Client: Which surface of the target does this nanobody cover?

Consultant: The target is a bacterial plasmid stabilization system protein, and the nanobody lies across its N-terminal strand and the helices that follow, a patch of nonpolar side chains mixed with acidic ones. Every structure and outcome we discuss is a computational prediction, with no measurement behind it.

Client: Here is the target sequence: MNLPLIVNPEAEADLADAWAWYDGRRAGLGDVFLERVEEVFARIQQSPGLYAMVFQDLRLERVRRFPYVVVYPVDADQITILAVYHTSRDPRGWQHRA

And here is the starting nanobody: EVKLVESGGGLVQPGGSLRLSCAASGGFSILSVMGWYRQTPGKQRDLVADIRYSGKTNYGDSVKGRFTISRDNTKNTVYLQMNSLKPEDTAVYYCARRDPPYYRGNPPDYIYWGQGTQVTVSS

Backbone model:
């Protein structure tokens, strides 16, 4: 049984912002971005402990072909997506969500 | 918690129009697909239309050109405009939210259903 994966409101906002930016550059590109993020979420759920913790109990996984990382802790009863965050931005922005 | 409440059903003559609304009290997720399904007695629920957060839509073949799905993300509401109604459109119409397969820890996807609203097109 896979742990439930919960996307926090700030991470939902991250996704909406990134979607709008990419789709504004080229129609349909926002949806391609979301597909790559969903692939990351599926991999995280399948193997929640695979990647090392990089800040406190938080783990990161890169989004293929896009300069974003997915930031998540893994608890005994759930996986929480805290951020979907541009790699060029100050990491303190997602560290504050911890 | 996600709760879906449909409205706008009723009795209409053939050729008439109805507009269904679905209010989502738990809000929308950019990752979820909102849609309308319909069911007649003894049959499975069939997709009528669905819509992504982007506004991209998909329609069942029997309703293309007659029905239009739309969403208002600021009101967390999905609409189904049904024009040129036929007796075969008579059914209970359900609003639905389909979450991605990774959500809730159990593949396949978790679907939230509304209680349904009756649409009757008199012959």

How do they meet?

Consultant: We number each chain sequentially, without an antibody scheme. In the binder's CDR1, Ser29 and the backbone of Ile30 hydrogen-bond to target Glu12, while Ile30 and Leu31 sit among nonpolar residues. CDR2 meets target Trp19. In CDR3, Tyr102 and Tyr103 lie against the target's strand, with Tyr102 also reaching a helix.

Client: I'll call the best design so far the template, beginning with this one. What does T57A do?

Consultant: Binder Thr57, in CDR2, has no steady contact with the target. The mutant ranks about the same, so the template stays. Alanine makes no steady contact either, which probably explains the indifference.

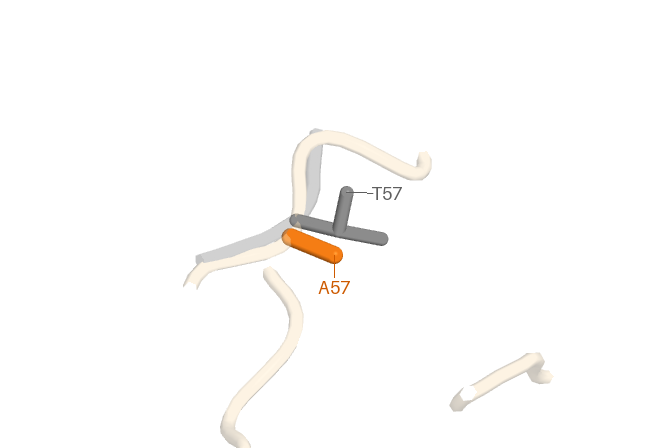
T57A, with no target residue near enough to draw; close-ups show the old side chain in gray, the new one in orange and target residues in blue. Only one of the repeated predictions is pictured each time, with dashes for its possible hydrogen bonds; the discussion ignores those that don't recur across predictions.

Client: How about I30T?

Consultant: Besides its backbone bond to target Glu12, binder Ile30 nestles against target Leu15, Ala16, Trp19 and Leu34. The mutant is a poorer predicted binder, and isoleucine stays. No reliable pose emerges, so there are no new contacts to describe. Threonine is branched like isoleucine, but it is smaller and carries a hydroxyl, which likely suits this greasy patch less well.

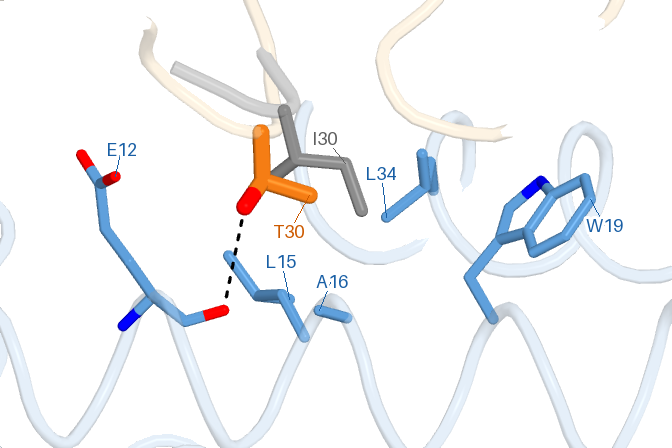
I30T with target Glu12, Leu15, Ala16, Trp19 and Leu34.

Client: And L31F, next door?

Consultant: Binder Leu31 touches target Val7, Leu15 and Phe41. Predicted binding is essentially unchanged, and the template keeps leucine. Phenylalanine retains target Leu15 and Phe41, gives up Val7 and reaches Leu34, Val37 and Glu38, while binder Ile30 loses target Ala16. The larger ring seems to trade one set of contacts for another.

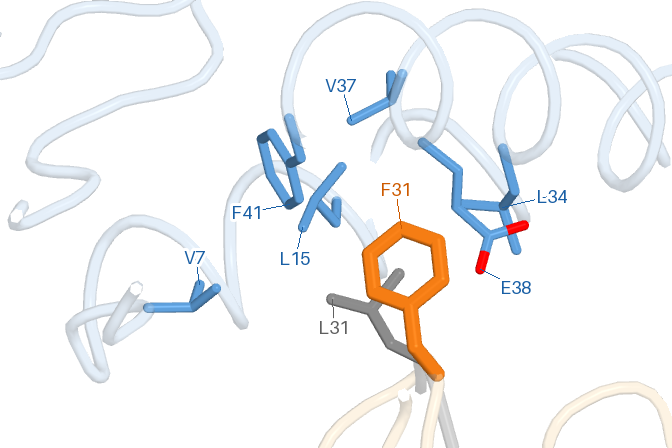
L31F with target Val7, Leu15, Leu34, Val37, Glu38 and Phe41.

Client: What happens with R104W in CDR3?

Consultant: Binder Arg104 only grazes target Pro4 and Leu5. This mutant ranks about level with the template and is not carried forward. Tryptophan finds no steady contact, so its broad nonpolar face apparently has nothing on the target to settle against.

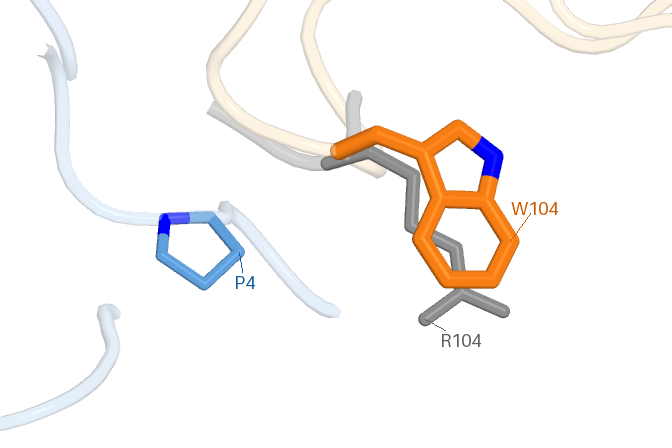
R104W with target Pro4.

Client: What about G105N?

Consultant: Binder Gly105, also in CDR3, brushes target Asn2, Leu3, Pro4, Leu5 and Gln45. The mutation is predicted to leave binding much as it is, so glycine remains. Asparagine rests against target Met1 and Pro4, but those contacts near the chain's end may be too peripheral to matter.

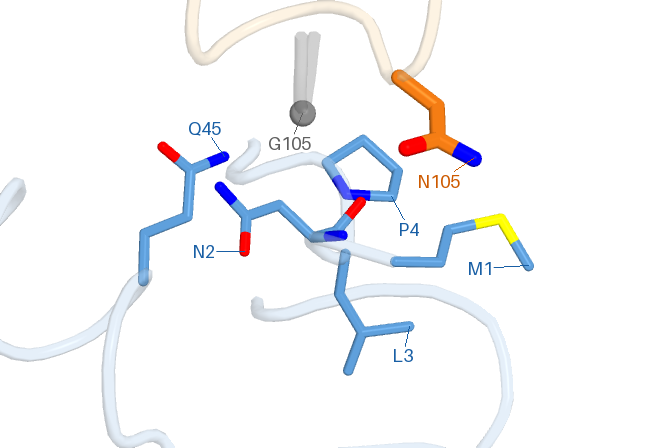
G105N with target Met1, Asn2, Leu3, Pro4 and Gln45.

Client: And G105P at the same position?

Consultant: It replaces the same glycine, with its faint contacts around the target's N-terminus. The ranking hardly moves, and the template is unchanged. Proline just skims target Pro4. Since a polar side chain and a rigid ring are both tolerated, the position seems to ask little of its side chain in this template.

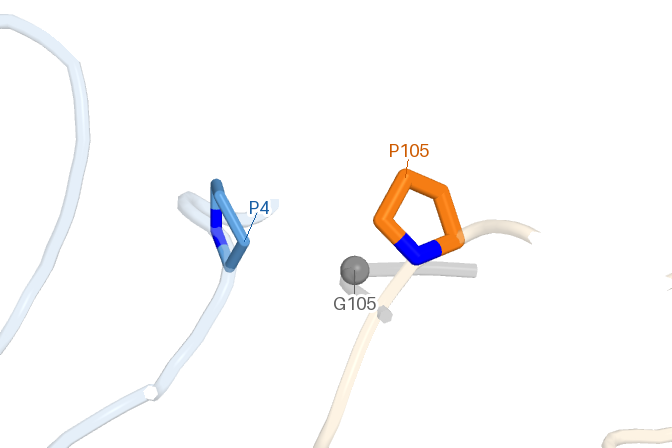
G105P with target Pro4, the old binder overlaid on the new pose.

Client: How does Y102F fare?

Consultant: Binder Tyr102 lies against target Leu5, Glu38 and Phe41, and its backbone hydrogen-bonds to target Gln45. The mutant ranks better and becomes the template. Phenylalanine keeps those contacts, adds packing against target Ala42 and Gln45, and forms a backbone-to-backbone hydrogen bond with target Leu5. Meanwhile, binder Leu31 exchanges target Leu15 for Leu34. The mutation removes only a hydroxyl, a group that is costly to bury without a partner. Its loss may let the ring settle closer to the helix and bring the backbone alongside the strand.

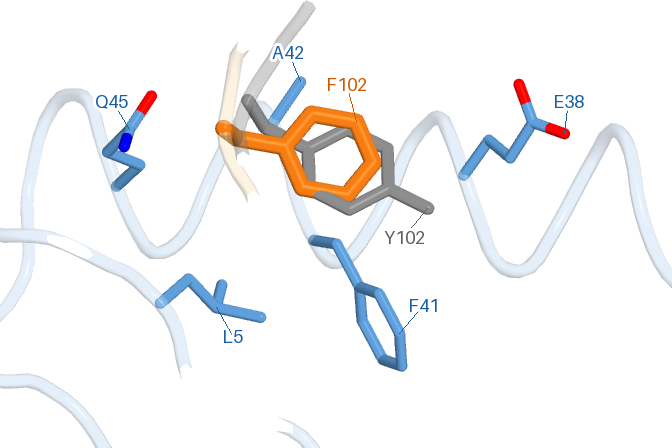
Y102F with target Leu5, Glu38, Phe41, Ala42 and Gln45.

Client: From that template, what does F102D do?

Consultant: Binder Phe102 spans target Leu5 on the strand and Glu38, Phe41, Ala42 and Gln45 on the helix. The mutation is predicted to diminish binding greatly, so phenylalanine stays. The mutant cannot be placed on the target with confidence. Aspartate probably fails twice over, removing the ring that fills this site and bringing a negative charge near target Glu38.

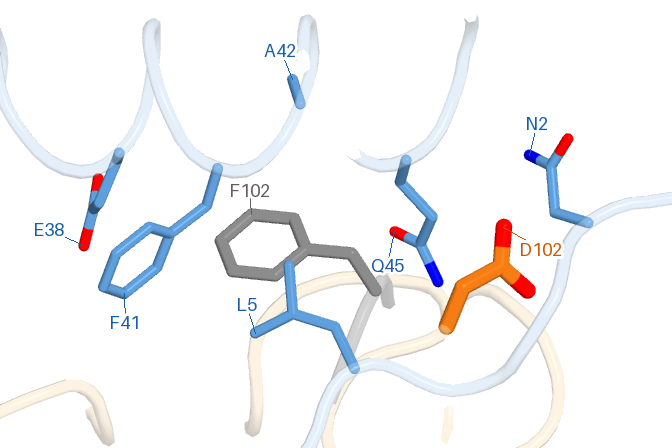
F102D with target Asn2, Leu5, Glu38, Phe41, Ala42 and Gln45.

Client: Back in CDR1, what about I30N?

Consultant: Binder Ile30 still sits among target Leu15, Ala16, Trp19 and Leu34, its backbone bonded to Glu12. This mutant ranks far worse and is set aside. Its pose is too uncertain to read contacts from. Asparagine's amide needs hydrogen-bond partners that this patch is unlikely to supply. Together with the threonine result, that suggests the position needs nonpolar bulk.

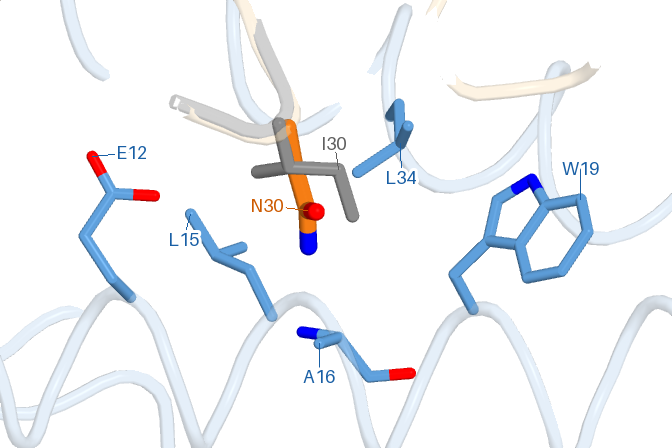
I30N overlaid on the earlier design's pose, with target Glu12, Leu15, Ala16, Trp19 and Leu34.

Client: What does Y53L do in CDR2?

Consultant: In the template, binder Tyr53 leans on target Trp19. The leucine mutant is a far poorer predicted binder, and tyrosine is retained. The prediction settles on no trustworthy arrangement of the complex. Being nonpolar seems insufficient here, perhaps because a branched side chain cannot meet the tryptophan as a flat ring does.

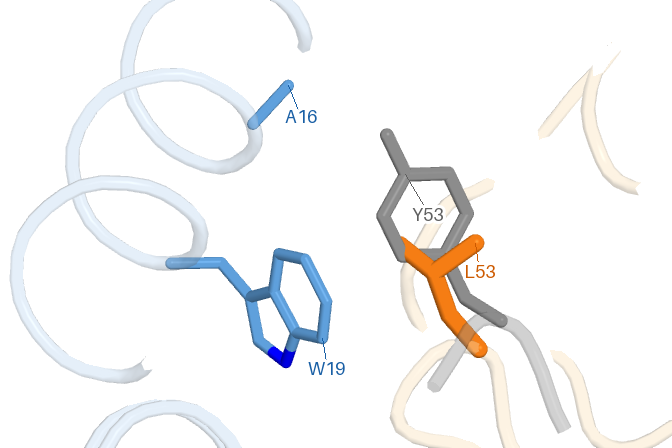
Y53L with target Ala16 and Trp19.

Client: And Y53E?

Consultant: Again the residue replaced is the tyrosine against target Trp19. The mutant ranks far worse, leaving the template as it is. There is no dependable pose for this one either. Glutamate offers no ring and would put a charge beside a largely nonpolar side chain, where shedding its water is probably expensive.

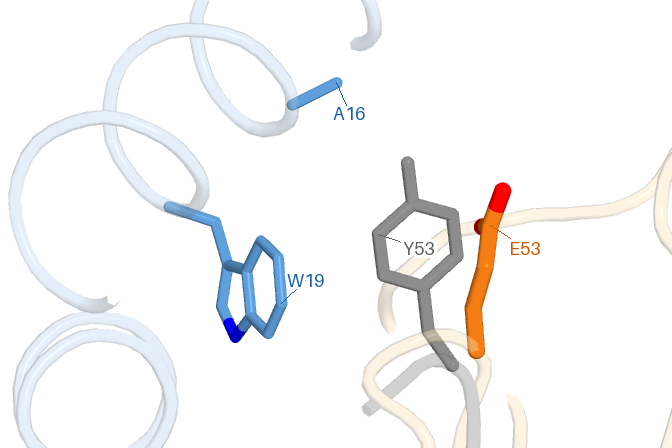
Y53E with target Ala16 and Trp19.

Client: How about P108E?

Consultant: Binder Pro108 lies further along CDR3 and has no steady target contact. The mutation is predicted to boost binding, and it joins Y102F in the template. Glutamate makes no steady contact either, and binder Asn106 loses its contact with target Met1, so the contacts do not explain the gain. Releasing proline's constraint on the loop is one possibility.

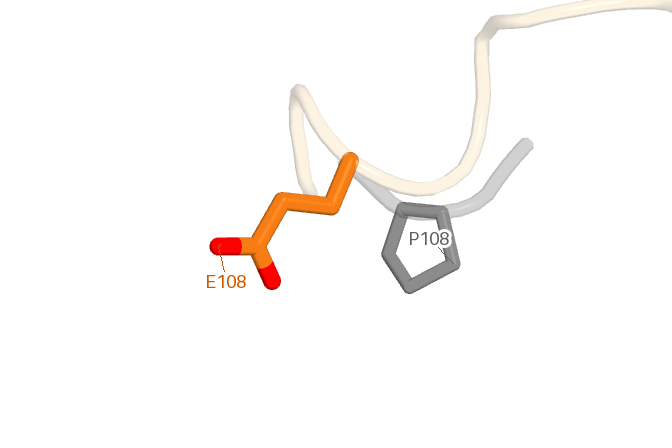
P108E, with no target residue near enough to draw.

Client: What about its neighbor, with P107G?

Consultant: Binder Pro107 likewise has no lasting contact with the target. This mutant is a better predicted binder and takes over as the template. Glycine itself gains no steady contact, but binder Gly105 now forms a backbone-to-backbone hydrogen bond with target Asn2, and binder Asn106 regains target Met1. Glycine allows backbone angles that proline forbids, which may help the loop lie along the target's N-terminus.

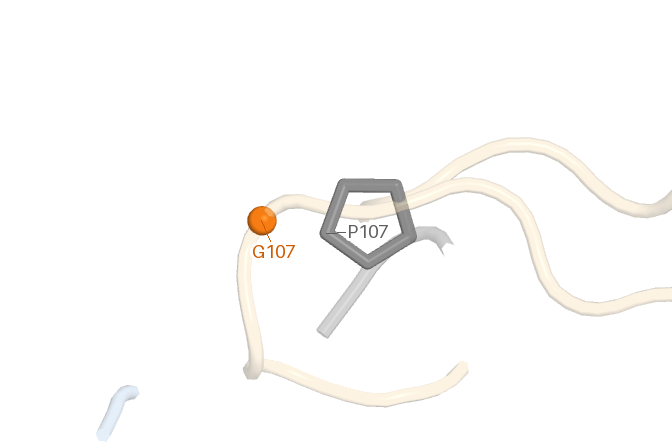
P107G, the old binder overlaid on the new pose, with no target residue near enough to draw.

Client: What happens with S29H?

Consultant: In the current template, binder Ser29 in CDR1 makes only glancing contact with target Glu12. The mutant ranks far worse, so serine stays. Histidine both presses against that glutamate and hydrogen-bonds to it, and binder Phe102 picks up packing against target Leu5, while binder Phe28 loses its contact with target Glu12. These contacts do not readily explain so large a drop, though the bulkier side chain may disturb how CDR1 sits. An added hydrogen bond does not guarantee a better ranking.

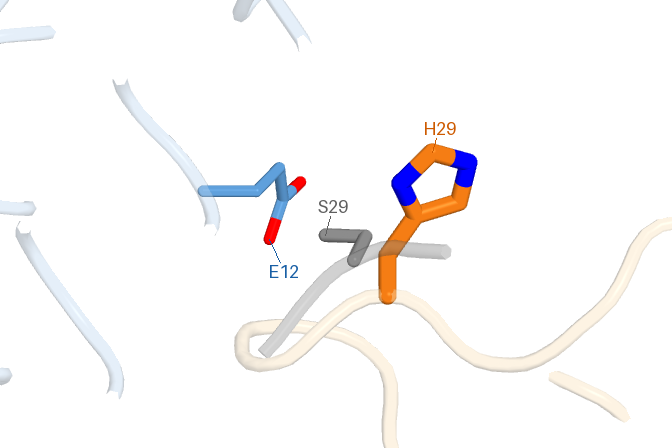
S29H with target Glu12.

Client: How does Y53H fare?

Consultant: This puts a different ring in place of the binder tyrosine resting on target Trp19. It is predicted to diminish binding sharply and is not kept. Histidine still touches the tryptophan. Binder Lys56 gains a salt bridge to target Asp31, and binder Ser29 a hydrogen bond to target Glu12. However, binder Ser54 loses its hydrogen bond to target Asp31, and binder Phe28 and Phe102 lose packing against target Glu12 and Gln45, respectively. Taken with leucine and glutamate, the smaller, more polar histidine suggests that this site favors tyrosine's larger aromatic surface.

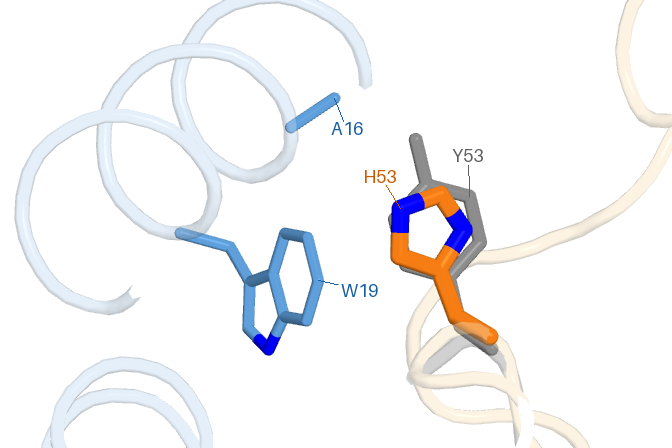
Y53H with target Ala16 and Trp19.

Client: And S54W beside it?

Consultant: Binder Ser54 touches target Trp19 and hydrogen-bonds to target Asp31. With tryptophan, the nanobody is a poorer predicted binder, and the template keeps serine. The new residue preserves both interactions and adds packing against target Asp31 and Leu34, so the contacts alone do not account for the result. Fitting so large a ring here may strain the loop.

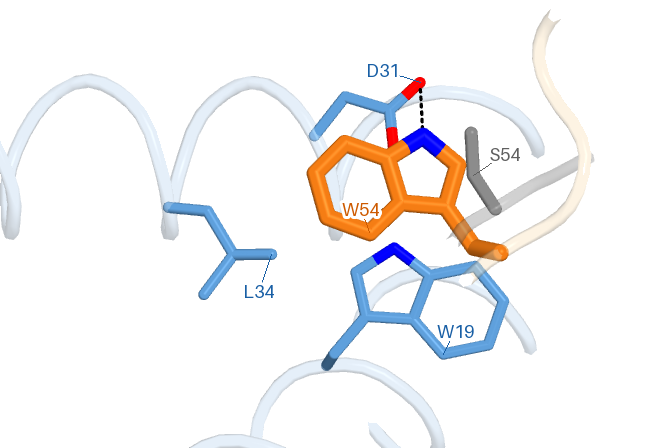
S54W with target Trp19, Asp31 and Leu34.

Client: What does Y103M do?

Consultant: Binder Tyr103, in CDR3, covers Leu5 and Val7 on the target's strand. The mutant ranks worse, and tyrosine remains. Methionine only brushes target Pro4, Leu5 and Val7. Elsewhere, target Glu12 gains a hydrogen bond from binder Ser29 and loses binder Phe28, while binder Phe102 gains packing against target Leu5. A slim, flexible chain probably covers the strand less well than a broad ring.

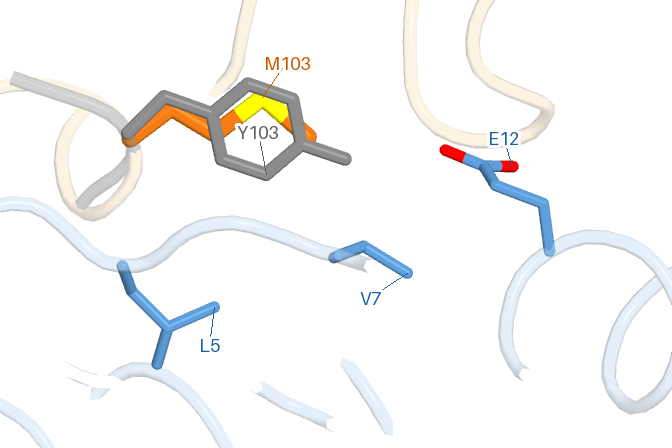
Y103M with target Leu5, Val7 and Glu12.

Client: Which design ranks best overall?

Consultant: The one carrying Y102F, P107G and P108E. It ranks far better than the start, and its interface is predicted with confidence.

Its sequence is: EVKLVESGGGLVQPGGSLRLSCAASGGFSILSVMGWYRQTPGKQRDLVADIRYSGKTNYGDSVKGRFTISRDNTKNTVYLQMNSLKPEDTAVYYCARRDPPFYRGNGEDYIYWGQGTQVTVSS

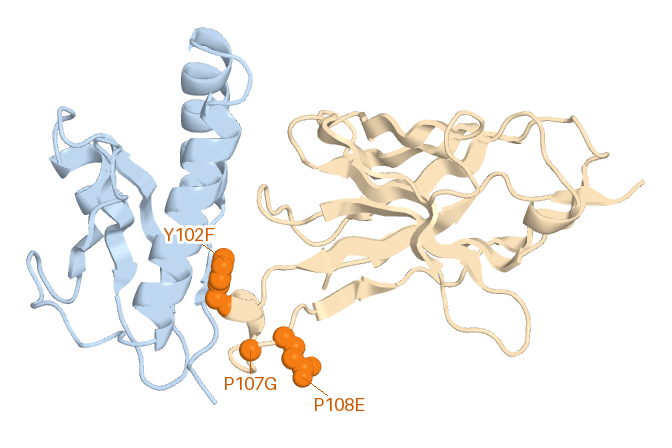
The whole final complex, with the target in pale blue, the binder in pale orange and the side chains that differ from the start as orange spheres.

Client: So what does this target want from a binder?

Consultant: The predictions favor nonpolar or aromatic anchors from all three loops. Binder Ile30 suits the patch around target Leu15, Ala16 and Leu34, with leucine or phenylalanine beside it at position 31. Binder Tyr53 suits target Trp19. At binder position 102, phenylalanine is preferred to tyrosine against the helix around target Phe41, and binder Tyr103 covers target Leu5 and Val7.

They also favor small serines at binder positions 29 and 54, and Gly107 and Glu108 in place of prolines, in a CDR3 whose backbone hydrogen-bonds to target Asn2 and Leu5. Binder positions 57, 104 and 105 tolerate the mutations tried.

On the binder, the predictions argue against polar residues at 30, aspartate at 102, replacing the tyrosines at 53 and 103, and bulky rings at 29 or 54, even when those rings add contacts.